# Nanobody design review: the KH domain of GTPase Era

The target was the KH type-2 domain of GTPase Era from Fusobacterium nucleatum subsp. nucleatum.

Target sequence: TRDEIPHSVAIEIINVERKEGKKDKFDINIYVERDSQKGIIIGKDGKMLKEIGVEARKEIEELLGEKIYLGLWVKVKD

Starting nanobody, numbered sequentially along the chain: EVQLLESGGGLVQAGDSLRLSCAASGRTSSIQTVGWFRQAPGKEREFVAAIVSVLDKTYYADSVKGRFTISRDNAKNTVYLQMNSLKPEDTAIYYCAASLGVFFGGYPSASQFDYWGQGTQVTVSS

The structures here were computed rather than measured, so every effect on binding is a prediction.

## 1. Positions 100 and 108

The mutations, both in the binder's CDR3, were L to Y at position 100 and P to Y at position 108. The L100 backbone had hydrogen-bonded to target K38, and P108 had rested on target W73.

Against the starting design, predicted binding was much weaker. No reliable complex emerged, so the cause stayed uncertain, though a bulky ring may not have fitted in place of the compact proline.

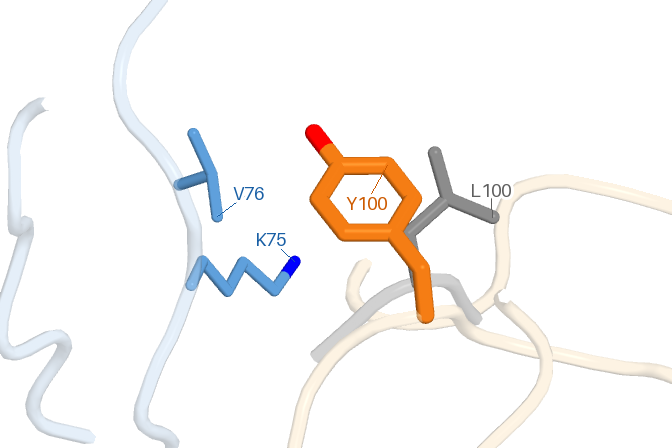
L to Y at position 100 near target K75 and V76, with the old side chain gray, the new one orange and target residues blue. Here and below, any dashes link polar atoms that lie close in one sampled model; the description keeps to bonds found in a majority of the models.

## 2. Positions 55 and 108

This mutant paired L to F at position 55, in CDR2, with P to G at position 108. L55 had grazed target I42, G46 and L49, while P108 had packed on target W73.

The pair appeared detrimental to predicted binding. F55 settled against I42 and G46, but G108 hardly reached W73, and binder Y107 lost its hydrogen bonds to target E17 and K25. Proline may have both covered the tryptophan and braced the loop.

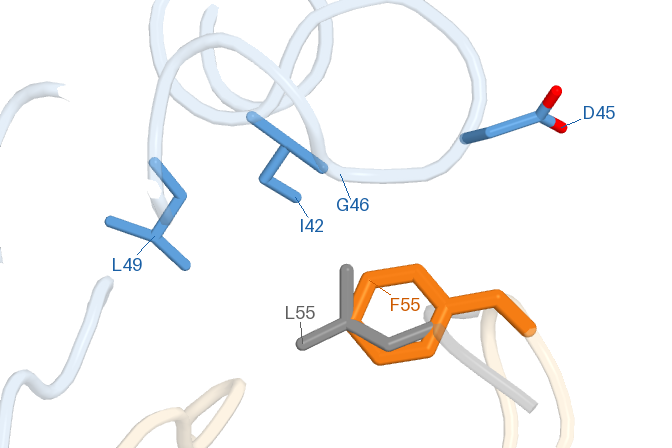
L to F at position 55, with target I42, D45, G46 and L49.

## 3. Positions 100, 107, 109 and 111

The CDR3 mutations were L to Y at position 100, Y to G at 107, S to N at 109 and S to T at 111. L100 had bonded to target K38, Y107 to E17 and K25, and S109 to K25 and D27. S111 had brushed target V16.

The model flagged a possible affinity loss. Y100 packed on target K38 and I42, but G107 kept only its backbone bond, and N109 and T111 made glancing contact. The pose shifted, and binder V102 lost its backbone pairing with target V74, which new contacts apparently could not offset.

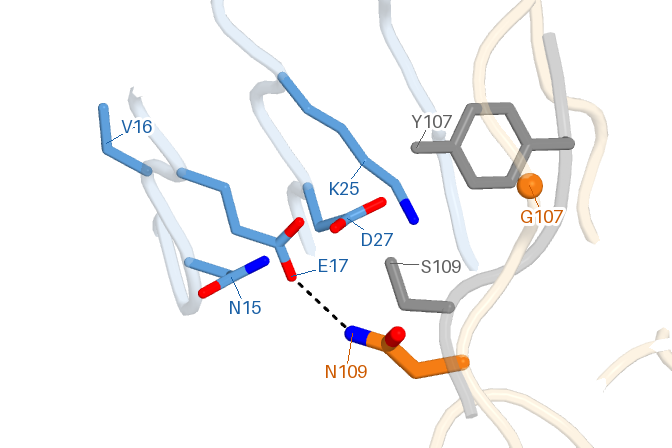
S to N at position 109 and Y to G at 107, with target E17, K25 and D27.

## 4. Positions 55 and 99

Here the mutations were L to P at position 55 and S to R at position 99. L55 had sat lightly against target I42, G46 and L49, and S99 against target W73.

Per the model, the pair probably lowered affinity sharply. The binder found no dependable pose. Proline could have distorted CDR2, or the long, charged arginine could have crowded W73.

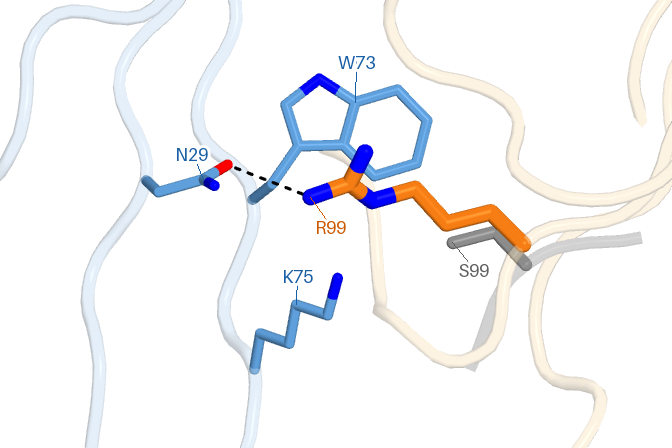
S to R at position 99, with target N29, W73 and K75.

## 5. Positions 33 and 104

This mutant combined T to M at position 33, in CDR1, with F to G at position 104. T33 had touched target W73. F104 had lain against target L49 and K50 while pairing its backbone with L72.

Compared with the running best, predicted binding was far weaker. M33 still met W73 and G104 kept the backbone bond, but the packing on L49 and K50 vanished, and binder S99, L100 and F103 also lost contacts. The ring had probably anchored CDR3 against that helix.

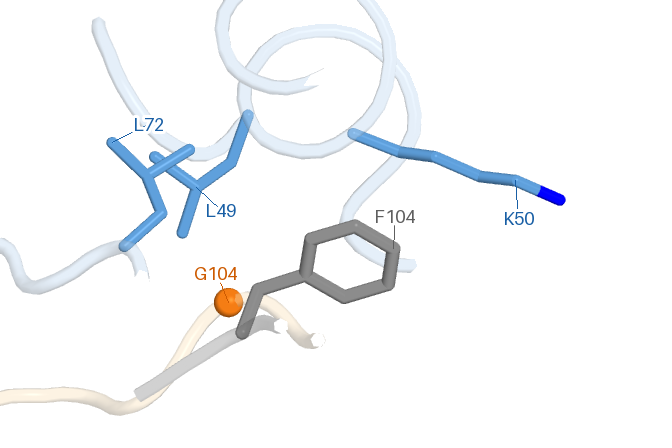
F to G at position 104, with target L49, K50 and L72.

## 6. Positions 108 and 113

The mutations were P to G at position 108 and F to S at position 113. Both original side chains had packed on target W73.

The combination appeared harmful to predicted binding. G108 only skimmed W73, S113 made no lasting contact, and binder S99 also came off the tryptophan. Stripping nonpolar cover from that large ring was the likely cost.

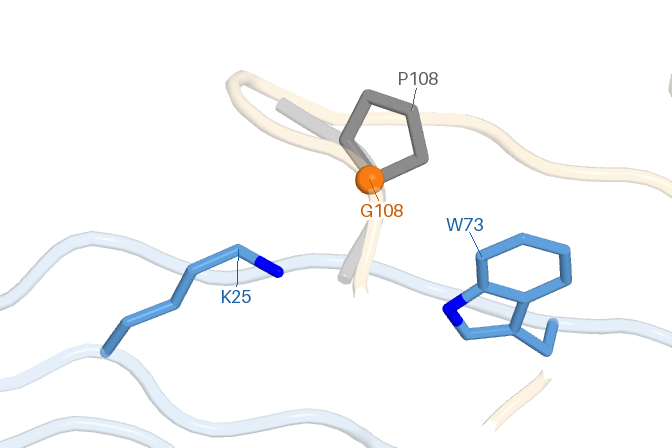
P to G at position 108, with target K25 and W73.

## 7. Positions 101, 102, 107 and 108

This mutant carried G to R at position 101, V to T at 102, Y to R at 107 and P to Y at 108. G101 had skirted target W73 through K75, and V102 had packed on I42 and paired with V74. Y107 had bonded to target E17 and K25, and P108 had covered W73.

The prediction flagged a possible large affinity loss. No trustworthy pose formed, as in the earlier mutant with Y108. Placing arginines near target lysines may have added to the trouble.

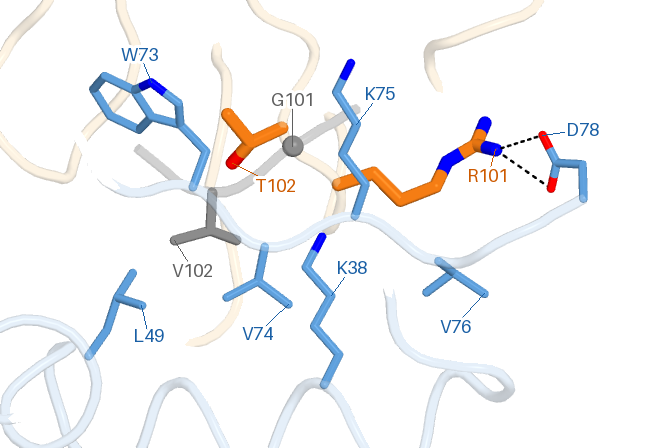
V to T at position 102 and G to R at 101, with target K38, W73, V74 and K75.

## 8. Positions 107 and 109

The mutations were Y to G at position 107 and S to G at position 109. Y107 had packed on target K25 and hydrogen-bonded to it and E17. S109 had bonded to target K25 and D27.

According to the model, affinity probably fell. Both glycines made only faint contact, and the hydrogen bonds disappeared. This stretch of CDR3 seemed to need side chains to hold the target's polar sheet face.

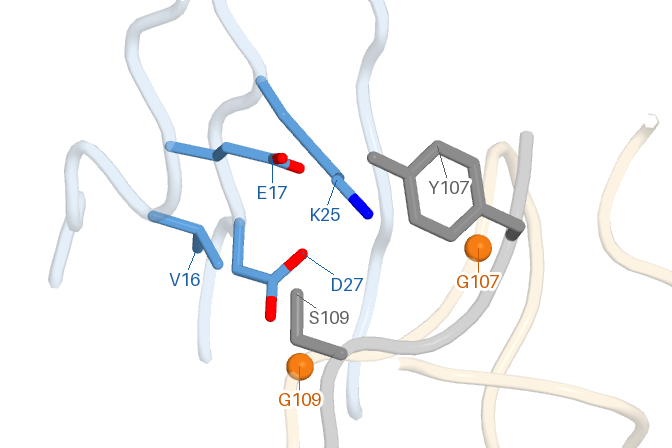
Y to G at position 107 and S to G at 109, with target E17, K25 and D27.

## 9. Positions 54, 100, 104 and 106

The mutations were V to N at position 54, L to I at 100, F to Y at 104 and G to E at 106. Binder V54 had grazed target I42, and L100 had bonded to K38. F104 had packed on target L49 and K50 and paired with L72, while G106 had paired with L70.

Against the running best, predicted binding was stronger, and all four mutations were carried forward. E106 formed a salt bridge with target R57, packed on Y69 and bonded to the L70 backbone. Y104 kept the old contacts and added packing on L72. N54 remained peripheral, and I100 lost the K38 bond. The charge pair and fuller packing were plausible reasons, though neither was tested alone.

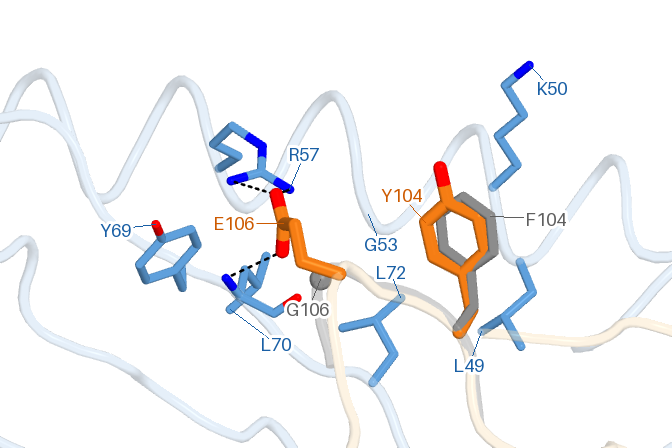
F to Y at position 104 and G to E at 106, with target L49, K50, R57, Y69 and L72.

## 10. Positions 32, 104, 105 and 112

This mutant had Q to F at position 32, Y to K at 104, G to Y at 105 and Q to V at 112. Q32 had brushed target K38, Y104 had packed on L49, K50 and L72, and G105 had skimmed L70 and G71. Q112 had hydrogen-bonded to target D27, N29 and K75.

The set appeared severely detrimental to predicted binding. The model could not place the binder with confidence. Lysine beside target K50, bulk against the strand and the loss of glutamine's bonds were all possible causes.

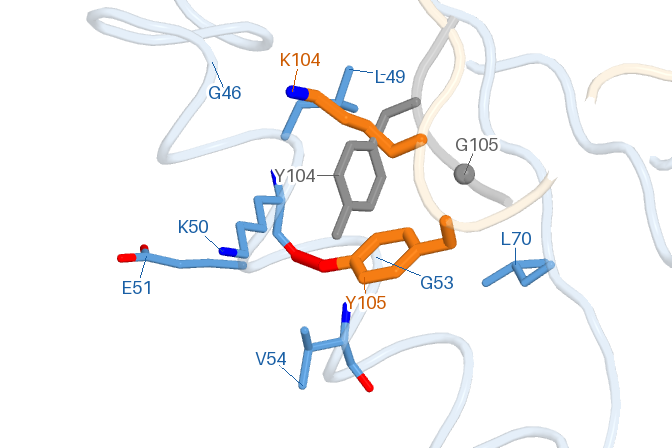
Y to K at position 104 and G to Y at 105, with target L49, K50 and L70.

## 11. Positions 100 and 103

The mutations were I to L at position 100, a reversion, and F to W at position 103. I100 had lightly touched target V74 and K75, and F103 had packed on G71 and W73.

The model flagged a possible steep drop in affinity. L100 regained its bond to target K38, and W103 spread onto D27 and L72, but binder E106 lost its links to target R57 and L70. The larger ring may have pushed the loop out of position despite touching more of the target.

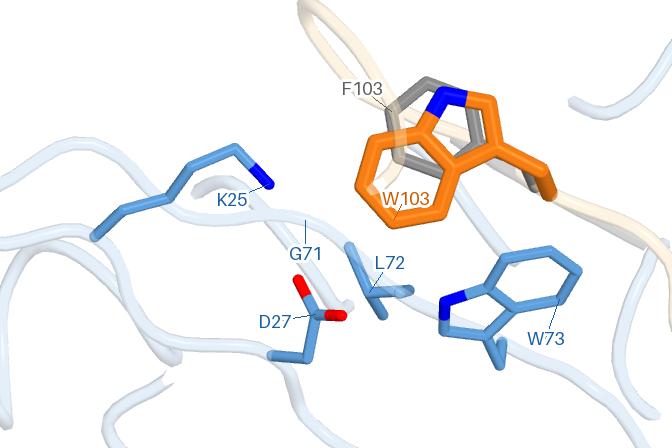
F to W at position 103, with target D27, G71, L72 and W73.

## 12. Positions 32 and 112

This mutant paired Q to D at position 32 with Q to F at position 112. Q32 had only grazed target K38, whereas Q112 had bonded to D27, N29 and K75 and packed on W73.

Per the model, these mutations probably cut affinity substantially. D32 gained a salt bridge with K38, and F112 packed broadly, but the hydrogen bonds to D27 and N29 were gone. Covering those polar groups with a ring that could not bond to them likely outweighed the gains.

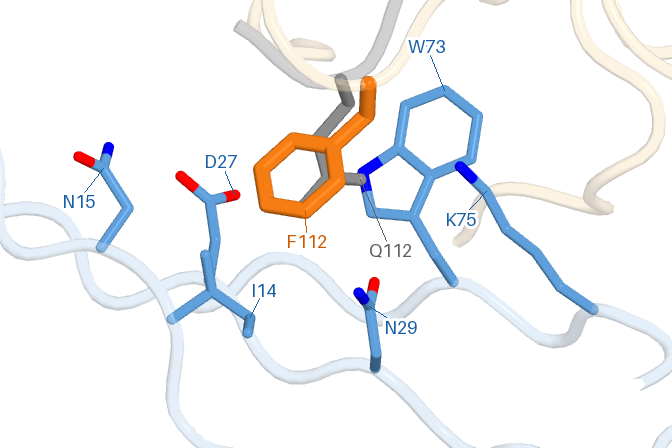
Q to F at position 112, with target D27, N29, W73 and K75.

## 13. Positions 54, 103, 104 and 107

The mutations were N to S at position 54, F to H at 103, Y to N at 104 and Y to R at 107. N54 had brushed target I42. The three rings had packed on the target, F103 on G71 and W73, Y104 on L49, K50 and L72, and Y107 on K25 and Y69.

Relative to the running best, predicted binding was weaker. H103 kept its packing and added hydrogen bonds, but S54 lost contact, N104 packed only on L49, and R107 retained just a backbone bond. Reduced nonpolar contact was a likely explanation.

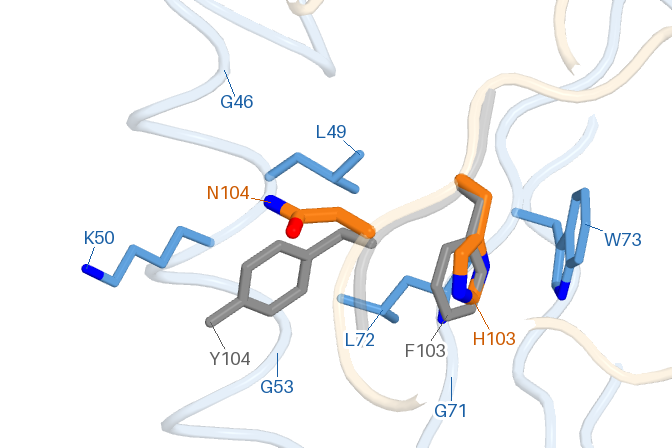
Y to N at position 104 and F to H at 103, with target L49, K50, L72 and W73.

## 14. Positions 27 and 107

Here the mutations were R to F at position 27, in CDR1, and Y to M at position 107. Binder R27 had made no stable contact. Y107 had packed on target K25 and Y69, with a backbone bond to K25.

The pair appeared inconsequential for predicted binding and was not kept. F27 stayed clear of the target, while M107 preserved the backbone bond and the packing on Y69. A sizeable nonpolar side chain seemed able to stand in for tyrosine.

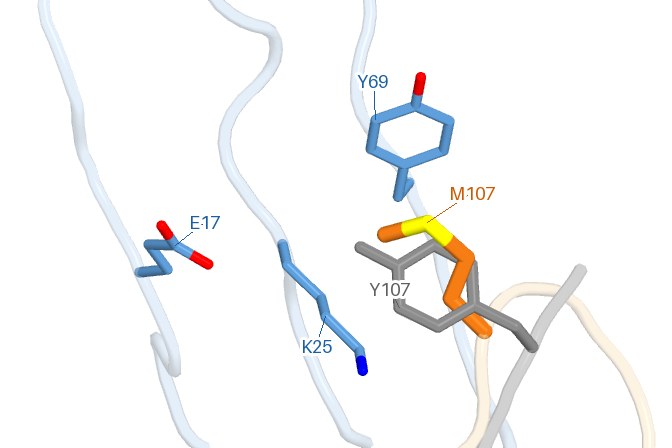
Y to M at position 107, with target E17, K25 and Y69.

## 15. Positions 54, 99, 103 and 104

This mutant carried N to D at position 54, S to T at 99, F to M at 103 and Y to P at 104. N54 had grazed target I42, and S99 and F103 had packed on W73. Y104 had lain on target L49 and K50 and paired with the L72 backbone.

The prediction flagged a possible major affinity loss. No credible complex resulted. Proline lacks both an aromatic ring and a backbone NH, so it may have disrupted packing and strand pairing together.

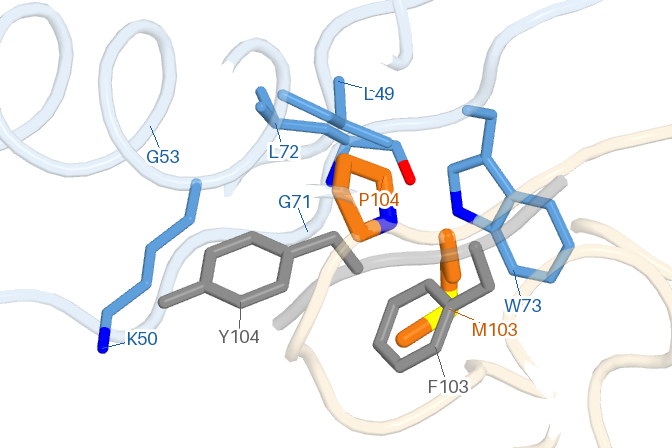
Y to P at position 104 and F to M at 103, laid onto the earlier design's pose, with target L49, K50, L72 and W73.

## 16. Positions 106 and 109

The mutations were E to D at position 106 and S to E at position 109. E106 had engaged target R57, Y69 and L70, and S109 had hydrogen-bonded to target K25 and D27.

Per the model, the pair probably boosted affinity, and it was carried forward. D106 held the same partners and added backbone pairing with L70. E109 formed a salt bridge with K25 and packed on target V16, while binder Y107 gained a hydrogen bond to target R18. The shorter acid may have drawn the loop closer as the second charge pair secured it.

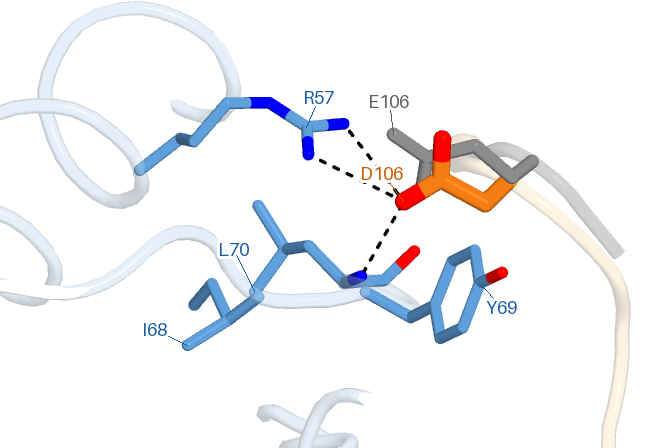
E to D at position 106, with target R57, I68, Y69 and L70.

## 17. Positions 99, 107, 108 and 113

The mutations were S to Y at position 99, Y to F at 107, P to L at 108 and F to W at 113. S99, P108 and F113 had all packed on target W73. Y107 had bonded to target R18 and K25 and packed on K25 and Y69.

Against the running best, predicted binding was much weaker. All three larger residues still touched W73, and F107 packed widely but lost both hydrogen bonds. Binder T33 and L55 lost contacts, and E109 sat near the like-charged target E17. Crowding around W73 may have displaced the binder.

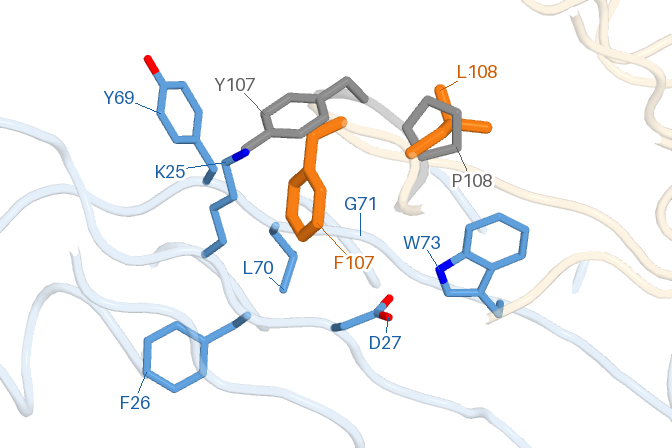
Y to F at position 107 and P to L at 108, with target K25, Y69 and W73.

## What the target wants from a binder

The best design was mutant 16, with N54, I100, Y104, D106 and E109 replacing the starting residues. Its modelled interface was confident, and its predicted binding was far stronger than at the start.

Final sequence: EVQLLESGGGLVQAGDSLRLSCAASGRTSSIQTVGWFRQAPGKEREFVAAIVSNLDKTYYADSVKGRFTISRDNAKNTVYLQMNSLKPEDTAIYYCAASIGVFYGDYPEASQFDYWGQGTQVTVSS

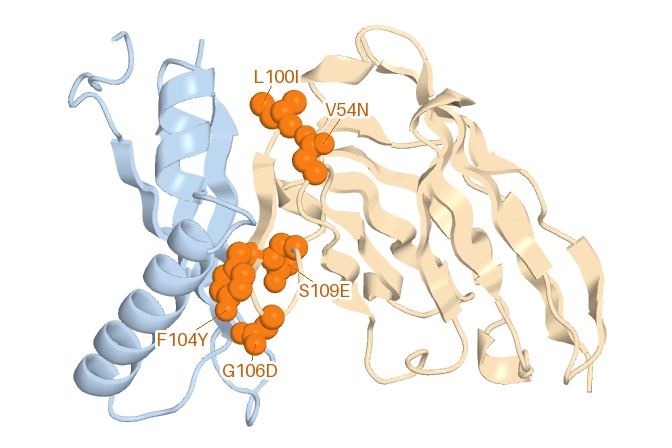
The whole final complex, with the target pale blue, the binder pale orange and side chains that differ from the start as orange spheres.

The predictions favored a CDR3 running along the target's strand, with the backbones of binder positions 102, 104 and 106 bonded to target V74, L72 and L70. They favored an aromatic ring at 104 against the helix bearing target L49 and K50, with binder V102 and L55 covering target I42. Target W73 was best enclosed by the binder's original T33, S99, F103, P108 and F113.

Around that core, the favored residues were acids at 106 and 109, facing target R57 and K25, and glutamine at 112, bonding to target D27, N29 and K75. Position 107 suited tyrosine and tolerated methionine.

Because mutations always came in groups, these preferences remained inferences. The predictions argued against enlarging or trimming the residues around W73, removing the ring at 104, putting glycine at 107, and placing a nonpolar residue at 112. Extra contact rarely helped when established hydrogen bonds or salt bridges were lost along the way.